Side-chain changes in a minibinder against a Gfo/Idh/MocA family protein

The starting design is an 89-residue minibinder that lies along an exposed β-strand of its target, a Gfo/Idh/MocA family protein from the Terrabacteria group.

Target sequence: RFVLIGCGRIGERHALLIQQYAKLIAVVDIIPDRAKHFSNIFQARNFDSLQAFLAEKLAIDIAVICTPNGLHATQAIQCLEQGMDVIVEKP

Starting design: MSEEEKERKEEREEVKKLFREEGIKLKNPGVVIYLEEDGGFTVQIYHKDGKIEEDEIKDLDEIKKKLKEKNIKNYEKIIKFLEKYVKNR

Folding the sequences together gives this model.
Amino acid sequence: RFVLIGCGRIGERHALLIQQYAKLIAVVDIIPDRAKHFSNIFQARNFDSLQAFLAEKLAIDIAVICTPNGLHATQAIQCLEQGMDVIVEKP
Amino acid sequence: MSEEEKERKEEREEVKKLFREEGIKLKNPGVVIYLEEDGGFTVQIYHKDGKIEEDEIKDLDEIKKKLKEKNIKNYEKIIKFLEKYVKNR
Repeated sequence: RFVLIGCGRIGERHALLIQQYAKLIAVVDIIPDRAKHFSNIFQARNFDSLQAFLAEKLAIDIAVICTPNGLHATQAIQCLEQGMDVIVEKP
Repeated sequence: MSEEEKERKEEREEVKKLFREEGIKLKNPGVVIYLEEDGGFTVQIYHKDGKIEEDEIKDLDEIKKKLKEKNIKNYEKIIKFLEKYVKNR
């Protein structure tokens, strides 16, 4: 079970790959329209902040972080703390 | 060292620093894997006792062996993701 953090072009590539062999449970983007768009395409829950996603305490195995800025460290730590393993894509 | 390379190195160090400073306690060992521009991977393993291991690895079989050895519960799912990533990059 996966969460995708970052619903841009790189995120779309990863979402398509994940969907082939696993379940994309949730998508997160600070731009709500981007998260909603991915939610509709991949039939996943959408969240407009990582904090909102983490509060749901969904059963997630792996977080894929592909946001374009330098917030990866905080995002990675928060996911680790909740028991996820993390993959970070270069922007 | 380019500005992008410096920024990535600083970010990897910041994750380790935050993990130590916030006193984060994991129930199981965890991993953060960075997908590097050169096609390799930086593998950071975070242990329950606060130990952090970091290696730069290019061979997926080596990553699989390491994650399994370090009791990373999602190692098979991680390797599956990395295999798909390599085939499609």

The binder's first strand, through Val31, Ile33 and Leu35, forms backbone hydrogen bonds with target Val86 and Val88. On one side, its first helix covers target His72, Ala73 and Ile77 and reaches Lys90. On the other, its third helix meets target His14, Leu17 and Tyr21. All structures and changes in binding described here come from computational prediction, not experiment. Each design is compared with the best so far, called the working design, and mutated residues always belong to the binder.

1. Ile24→Val + Phe81→His ranks level with the starting design. The shorter valine loses target Ile77. Histidine leaves target Val64 but hydrogen bonds to target His14 and Tyr21, so polar contacts may offset the lost hydrophobic ones. Neither mutation is kept.

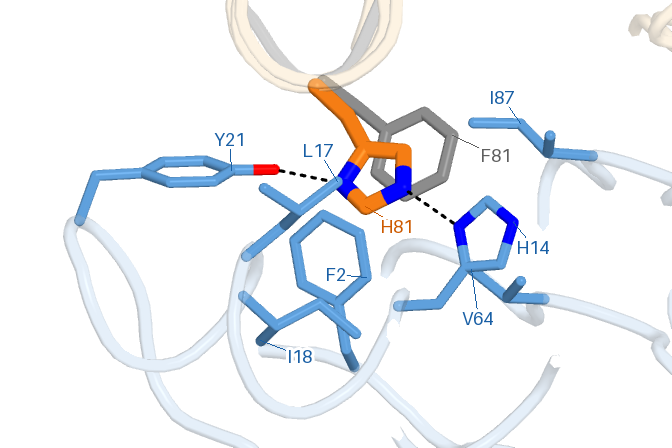
Phe81→His near target His14, Tyr21 and Val64, with the old side chain gray, the new one orange and target residues blue. Here and below, any dashes link polar atoms that lie close in one sampled model; the text counts only contacts that most of the models share.

2. Glu22→Gln + Lys77→Tyr leaves predicted binding essentially unchanged. Position 22 only grazes target Ile77 in either form. Tyrosine trades a salt bridge with target Asp61 for contacts with target Tyr21 and Ala22, apparently an even exchange.

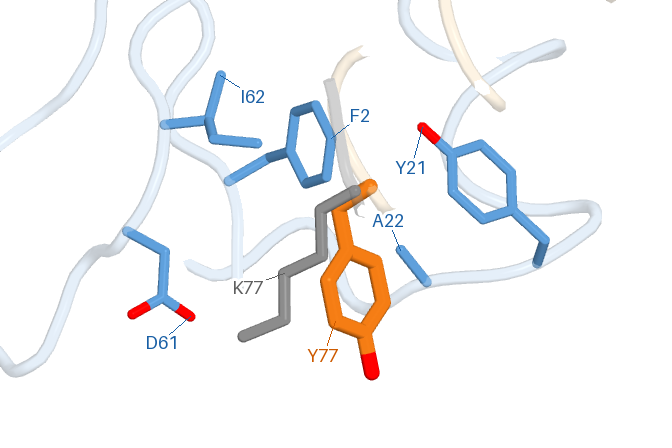
Lys77→Tyr with target Tyr21, Ala22 and Asp61.

3. Val15→Phe + Lys84→Leu scores about the same as the starting design. Phenylalanine extends to target Leu80, and leucine adds target Leu17 and Gln20. However, binder Glu11 loses its hydrogen bond to the target His72 side chain and binder Phe19 leaves target Ile77, which may cancel the gains.

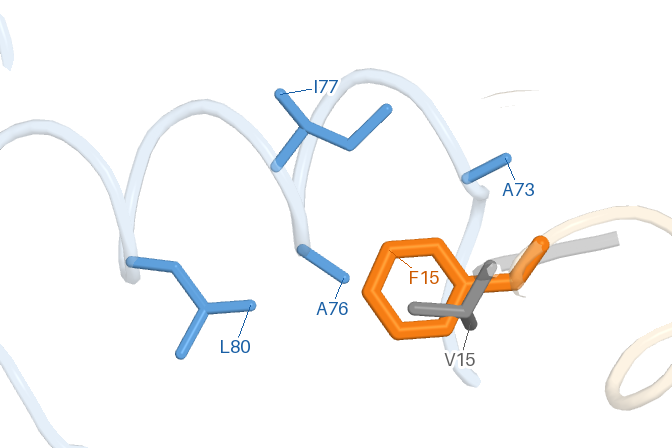
Val15→Phe beside target Ala73, Ala76, Ile77 and Leu80.

4. Asn74→Thr + Ile78→Tyr is predicted to weaken binding. Asparagine touches target Asp61 and Ile62 and hydrogen bonds to the Asp61 backbone and to target Asp85; threonine retains only the Asp85 bond. Tyrosine finds no partners beyond those of isoleucine. Either the lost links or the added bulk could be responsible, and the starting design remains the working design.

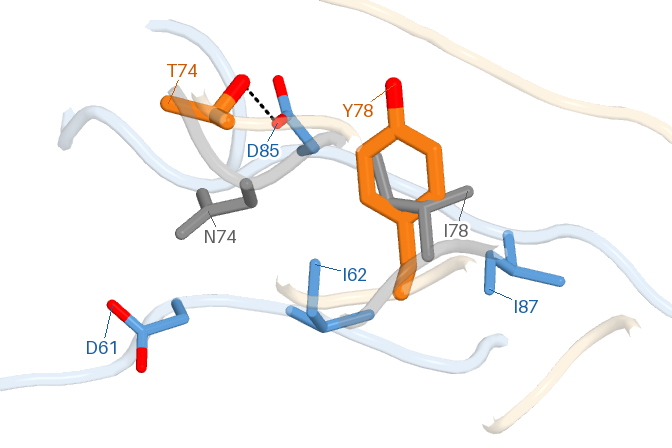
Asn74→Thr + Ile78→Tyr with target Asp61, Ile62 and Asp85.

5. Lys17→Arg + Glu37→Tyr is predicted to bind more tightly. Position 17 has no lasting contact with either side chain. At position 37, tyrosine keeps the contact with target Lys90 and adds Pro91, both of which offer aliphatic surface to a ring. Binder Tyr85 also gains a hydrogen bond to target Lys90, and binder Leu26 meets target Leu80. Tyr37 is the likelier contributor, though it is not tested alone. This pair enters the working design.

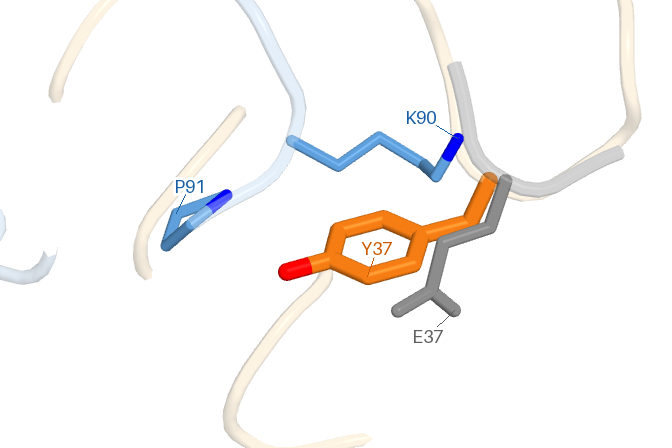
Glu37→Tyr next to target Lys90 and Pro91.

6. Arg8→Phe + Glu22→Arg ranks higher than the new working design. Arginine at position 8 touches target Lys90 and hydrogen bonds to the target Glu89 backbone. Phenylalanine gives up that bond but settles among target His72, Val88, Glu89, Lys90 and Pro91, while binder Glu4 and Glu11 gain contacts with target Asn69. Position 22 stays marginal, so filling this hollow with an uncharged ring is the more plausible cause. Both mutations are carried forward.

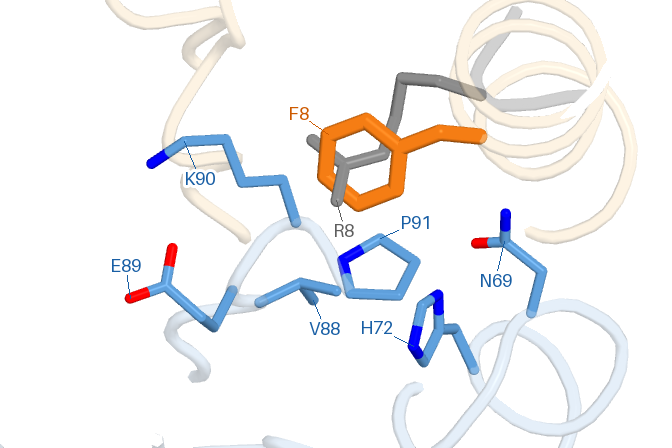
Arg8→Phe among target His72, Val88, Glu89, Lys90 and Pro91.

7. Gly30→Leu + Val31→Ala makes no appreciable difference to the ranking. Leucine reaches target Leu80, Gly83 and Met84, although binder Leu26 loses its contact with Leu80. Alanine no longer rests against target Asp85 but preserves the backbone hydrogen bonds, which may matter more here than the side chain.

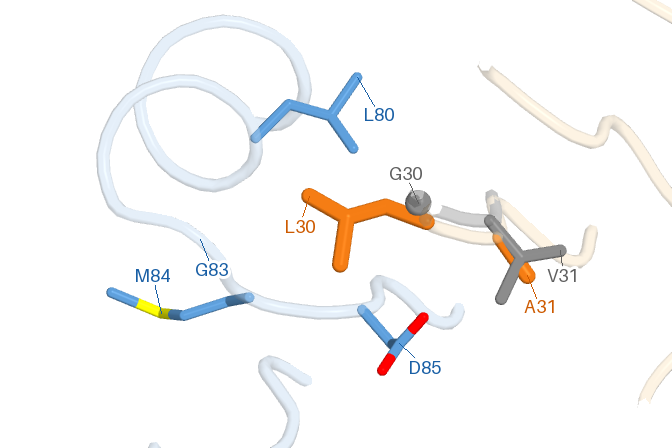
Gly30→Leu + Val31→Ala beside target Leu80, Gly83, Met84 and Asp85.

8. Phe8→Lys + Leu26→Arg scores far below the working design. Of the ring's partners, lysine retains only target Lys90, placing like charges together, and binder Glu4 and Glu7 lose contact with target Asn69. Arg26 leaves its hydrophobic contact with target Leu80 for backbone hydrogen bonds and a salt bridge to target Asp85. Emptying the hollow probably accounts for much of the drop, but Arg26 may share in it.

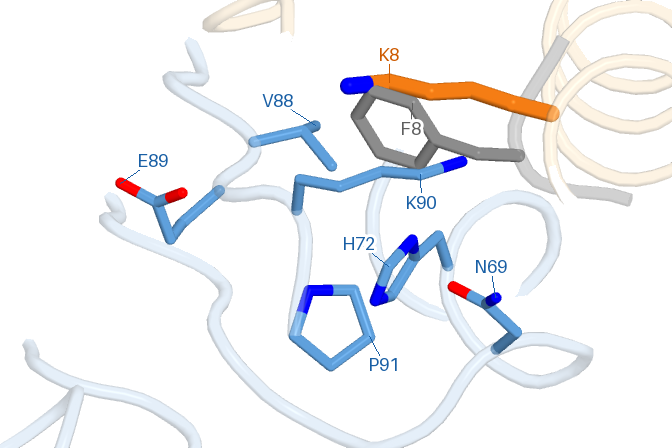
Phe8→Lys with target His72, Val88, Lys90 and Pro91.

9. Phe19→Leu + Arg22→Gln is predicted to bind more weakly. Leucine still meets target Ile77, while glutamine loses arginine's faint contact with it. Binder Leu18 and Ile24 also slip off target Ala73 and Ile77, respectively. Since Gln22 is tolerated in design 2, looser packing around the smaller Leu19 is a reasonable inference.

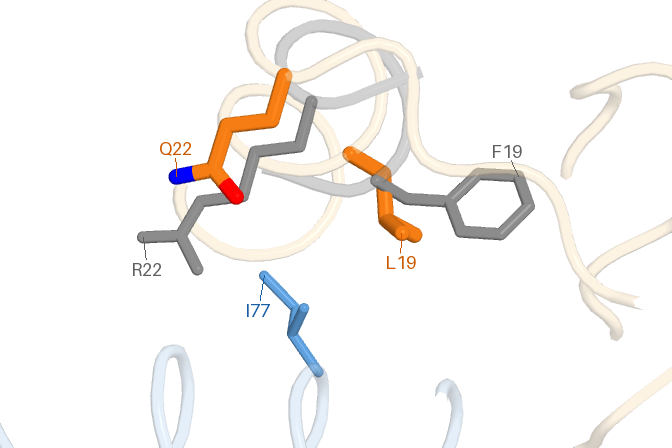
Phe19→Leu + Arg22→Gln near target Ile77.

10. Glu7→Ala + Tyr85→Arg ranks lower. Alanine maintains the contact with target Asn69. Arginine stays against target His14 and forms a salt bridge with target Glu89, but it loses tyrosine's hydrogen bond to target Lys90. It also brings positive charge close to target Arg13 and Lys90, which may outweigh the new bridge.

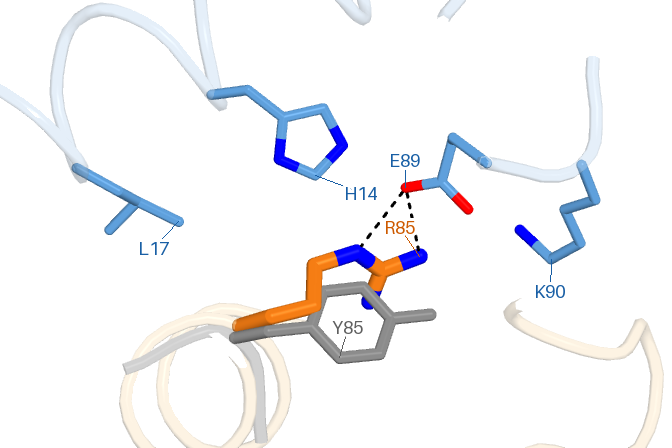
Tyr85→Arg with target His14, Glu89 and Lys90.

11. Glu4→Lys + Val15→Ala scores on a par with the working design. Lysine keeps the backbone hydrogen bond to target Asn69 but leaves target Pro91. Alanine still touches target Ala73 and adds Ile77. Taken with design 3, this suggests that position 15 accepts nonpolar side chains of quite different sizes.

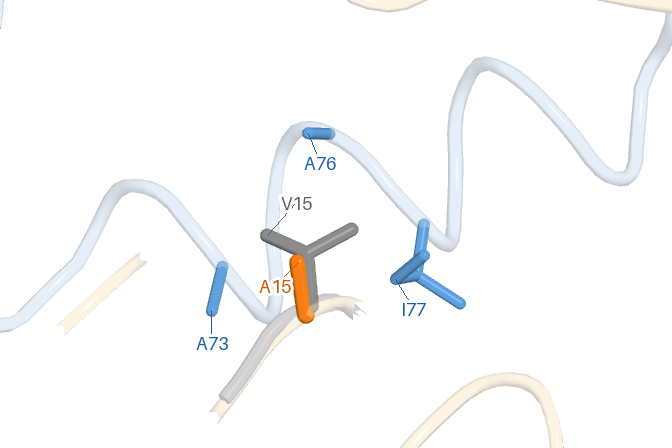
Val15→Ala facing target Ala73, Ala76 and Ile77.

12. Glu7→Leu + Val15→Lys is predicted to weaken binding. Leucine, like glutamate, touches target Asn69. Lysine spreads over target Ala73, Ala76 and Ile77, and binder Glu14 and Leu18 lose Ala73. A charge on this nonpolar patch is probably unfavorable, although designs 10 and 12 both remove Glu7, which could also matter.

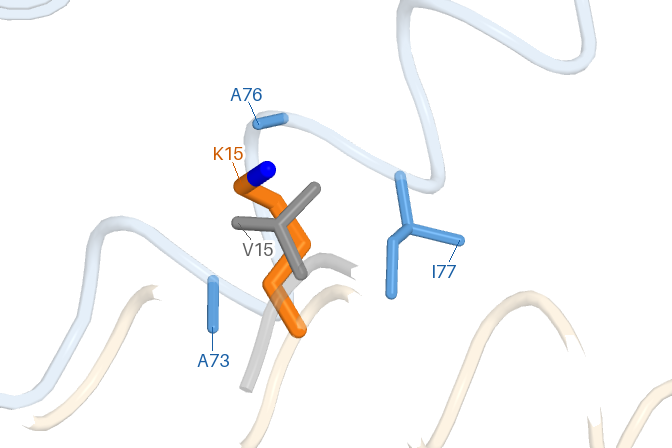
Val15→Lys against target Ala73, Ala76 and Ile77.

13. Tyr34→Arg + Lys77→Leu ranks alongside the working design. Arginine only skims target Val88, where tyrosine sits firmly, and leucine exchanges the salt bridge to target Asp61 for contact with target Ile62. As in design 2, that bridge appears replaceable.

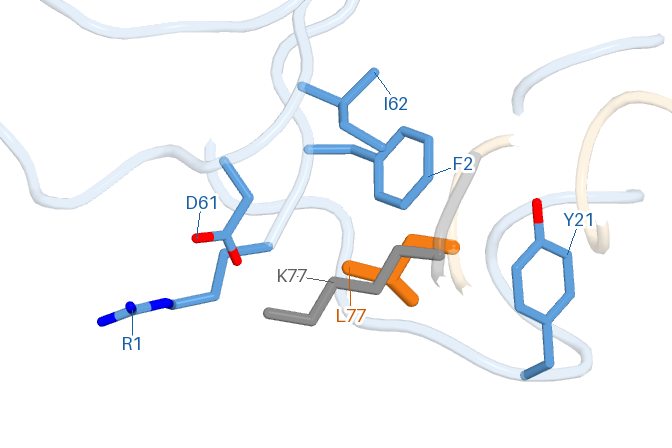
Lys77→Leu near target Asp61 and Ile62.

14. Arg22→Lys + Leu35→Phe scores below the working design. Lysine gains a salt bridge to target Glu81. Phenylalanine preserves the strand pairing and the contacts with target Ile87 and Glu89, and adds target His14. These gains do not explain the result, though the ring may be too bulky for its site.

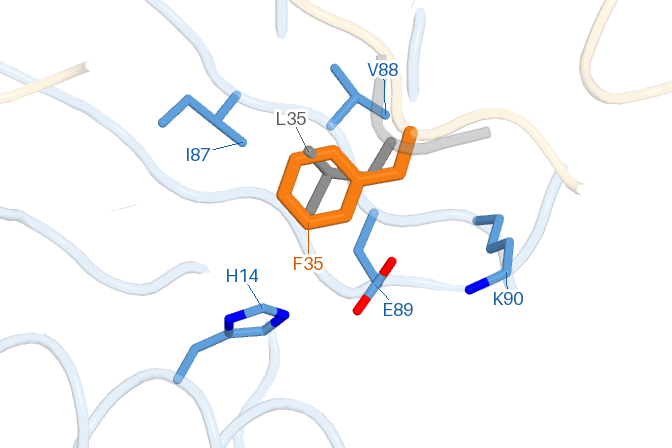
Leu35→Phe with target His14, Ile87 and Glu89.

15. With Tyr34→Ile + Tyr37→Arg, the binder is predicted to bind more weakly. Isoleucine makes scant contact with target Val88. Arginine hydrogen bonds to the target Pro91 backbone but no longer lies against target Lys90, and binder Glu4 and Glu7 leave target Asn69. Design 13 tolerates a similar loss at position 34, making the removal of Tyr37 the likelier cause.

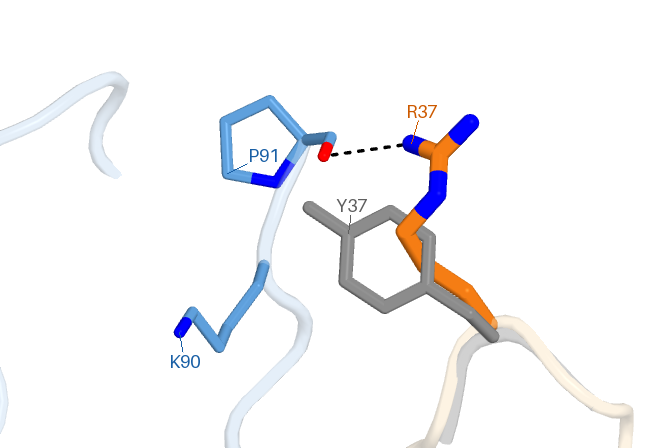
Tyr37→Arg beside target Lys90 and Pro91.

16. Val32→Ala + Tyr85→Ile ranks lower than the working design. Alanine scarcely reaches target Leu80 and Val86, both of which valine covers. Isoleucine touches target His14 but cannot hydrogen bond to target Lys90. That bond is also missing in design 10, suggesting that it is useful, although the loss at position 32 may contribute as well.

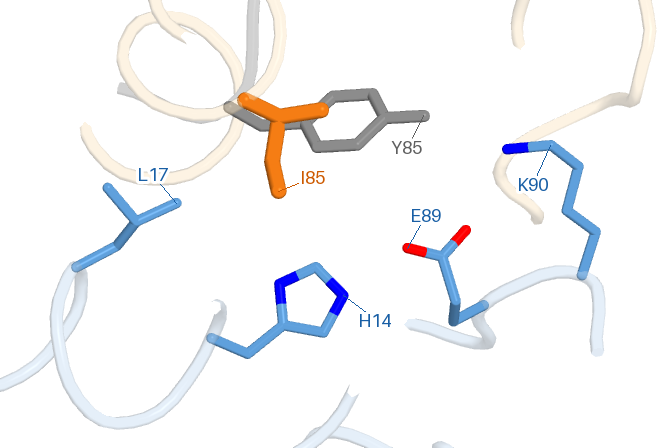
Tyr85→Ile with target His14, Glu89 and Lys90.

The best design overall is design 6, which carries Arg8→Phe + Lys17→Arg + Glu22→Arg + Glu37→Tyr. It ranks above the starting design, and its interface is predicted with confidence.

Final sequence: MSEEEKEFKEEREEVKRLFRERGIKLKNPGVVIYLEYDGGFTVQIYHKDGKIEEDEIKDLDEIKKKLKEKNIKNYEKIIKFLEKYVKNR

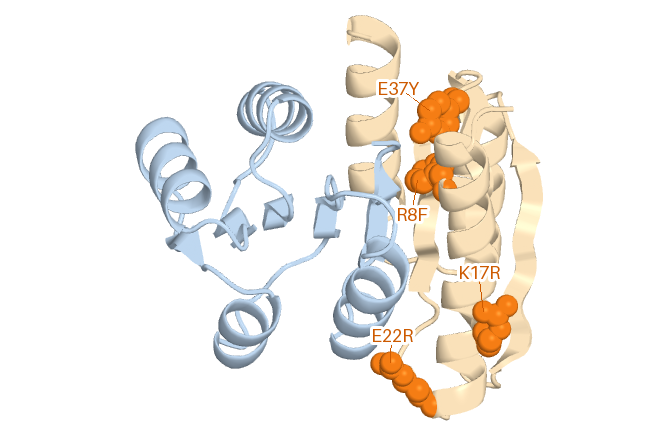
The final complex, with the target pale blue, the binder pale orange and side chains that differ from the start as orange spheres.

The predictions favor a binder that pairs a strand with target Val86 and Val88 and surrounds target Lys90 with aromatic residues. In this scaffold, these are Phe8 in the hollow between target His72 and Pro91, Tyr37 against Lys90, and Tyr85 hydrogen bonding to it. The target's Ala73, Ile77 and Leu80 surface appears to suit nonpolar partners, with latitude in size at binder position 15 but a preference for keeping Phe19 and Val32. Binder Glu11 provides hydrogen bonds around target His72, and Asn74 links target Asp61 and Asp85. Binder positions 31, 77 and 81 seem more permissive.

The predictions disfavor positive charge near target Lys90 or on the Ala73 patch, and possibly larger side chains at binder positions 35 and 78. None of the designs that add a salt bridge ranks higher. Because every mutation is tested in a pair, these preferences for individual positions remain inferences.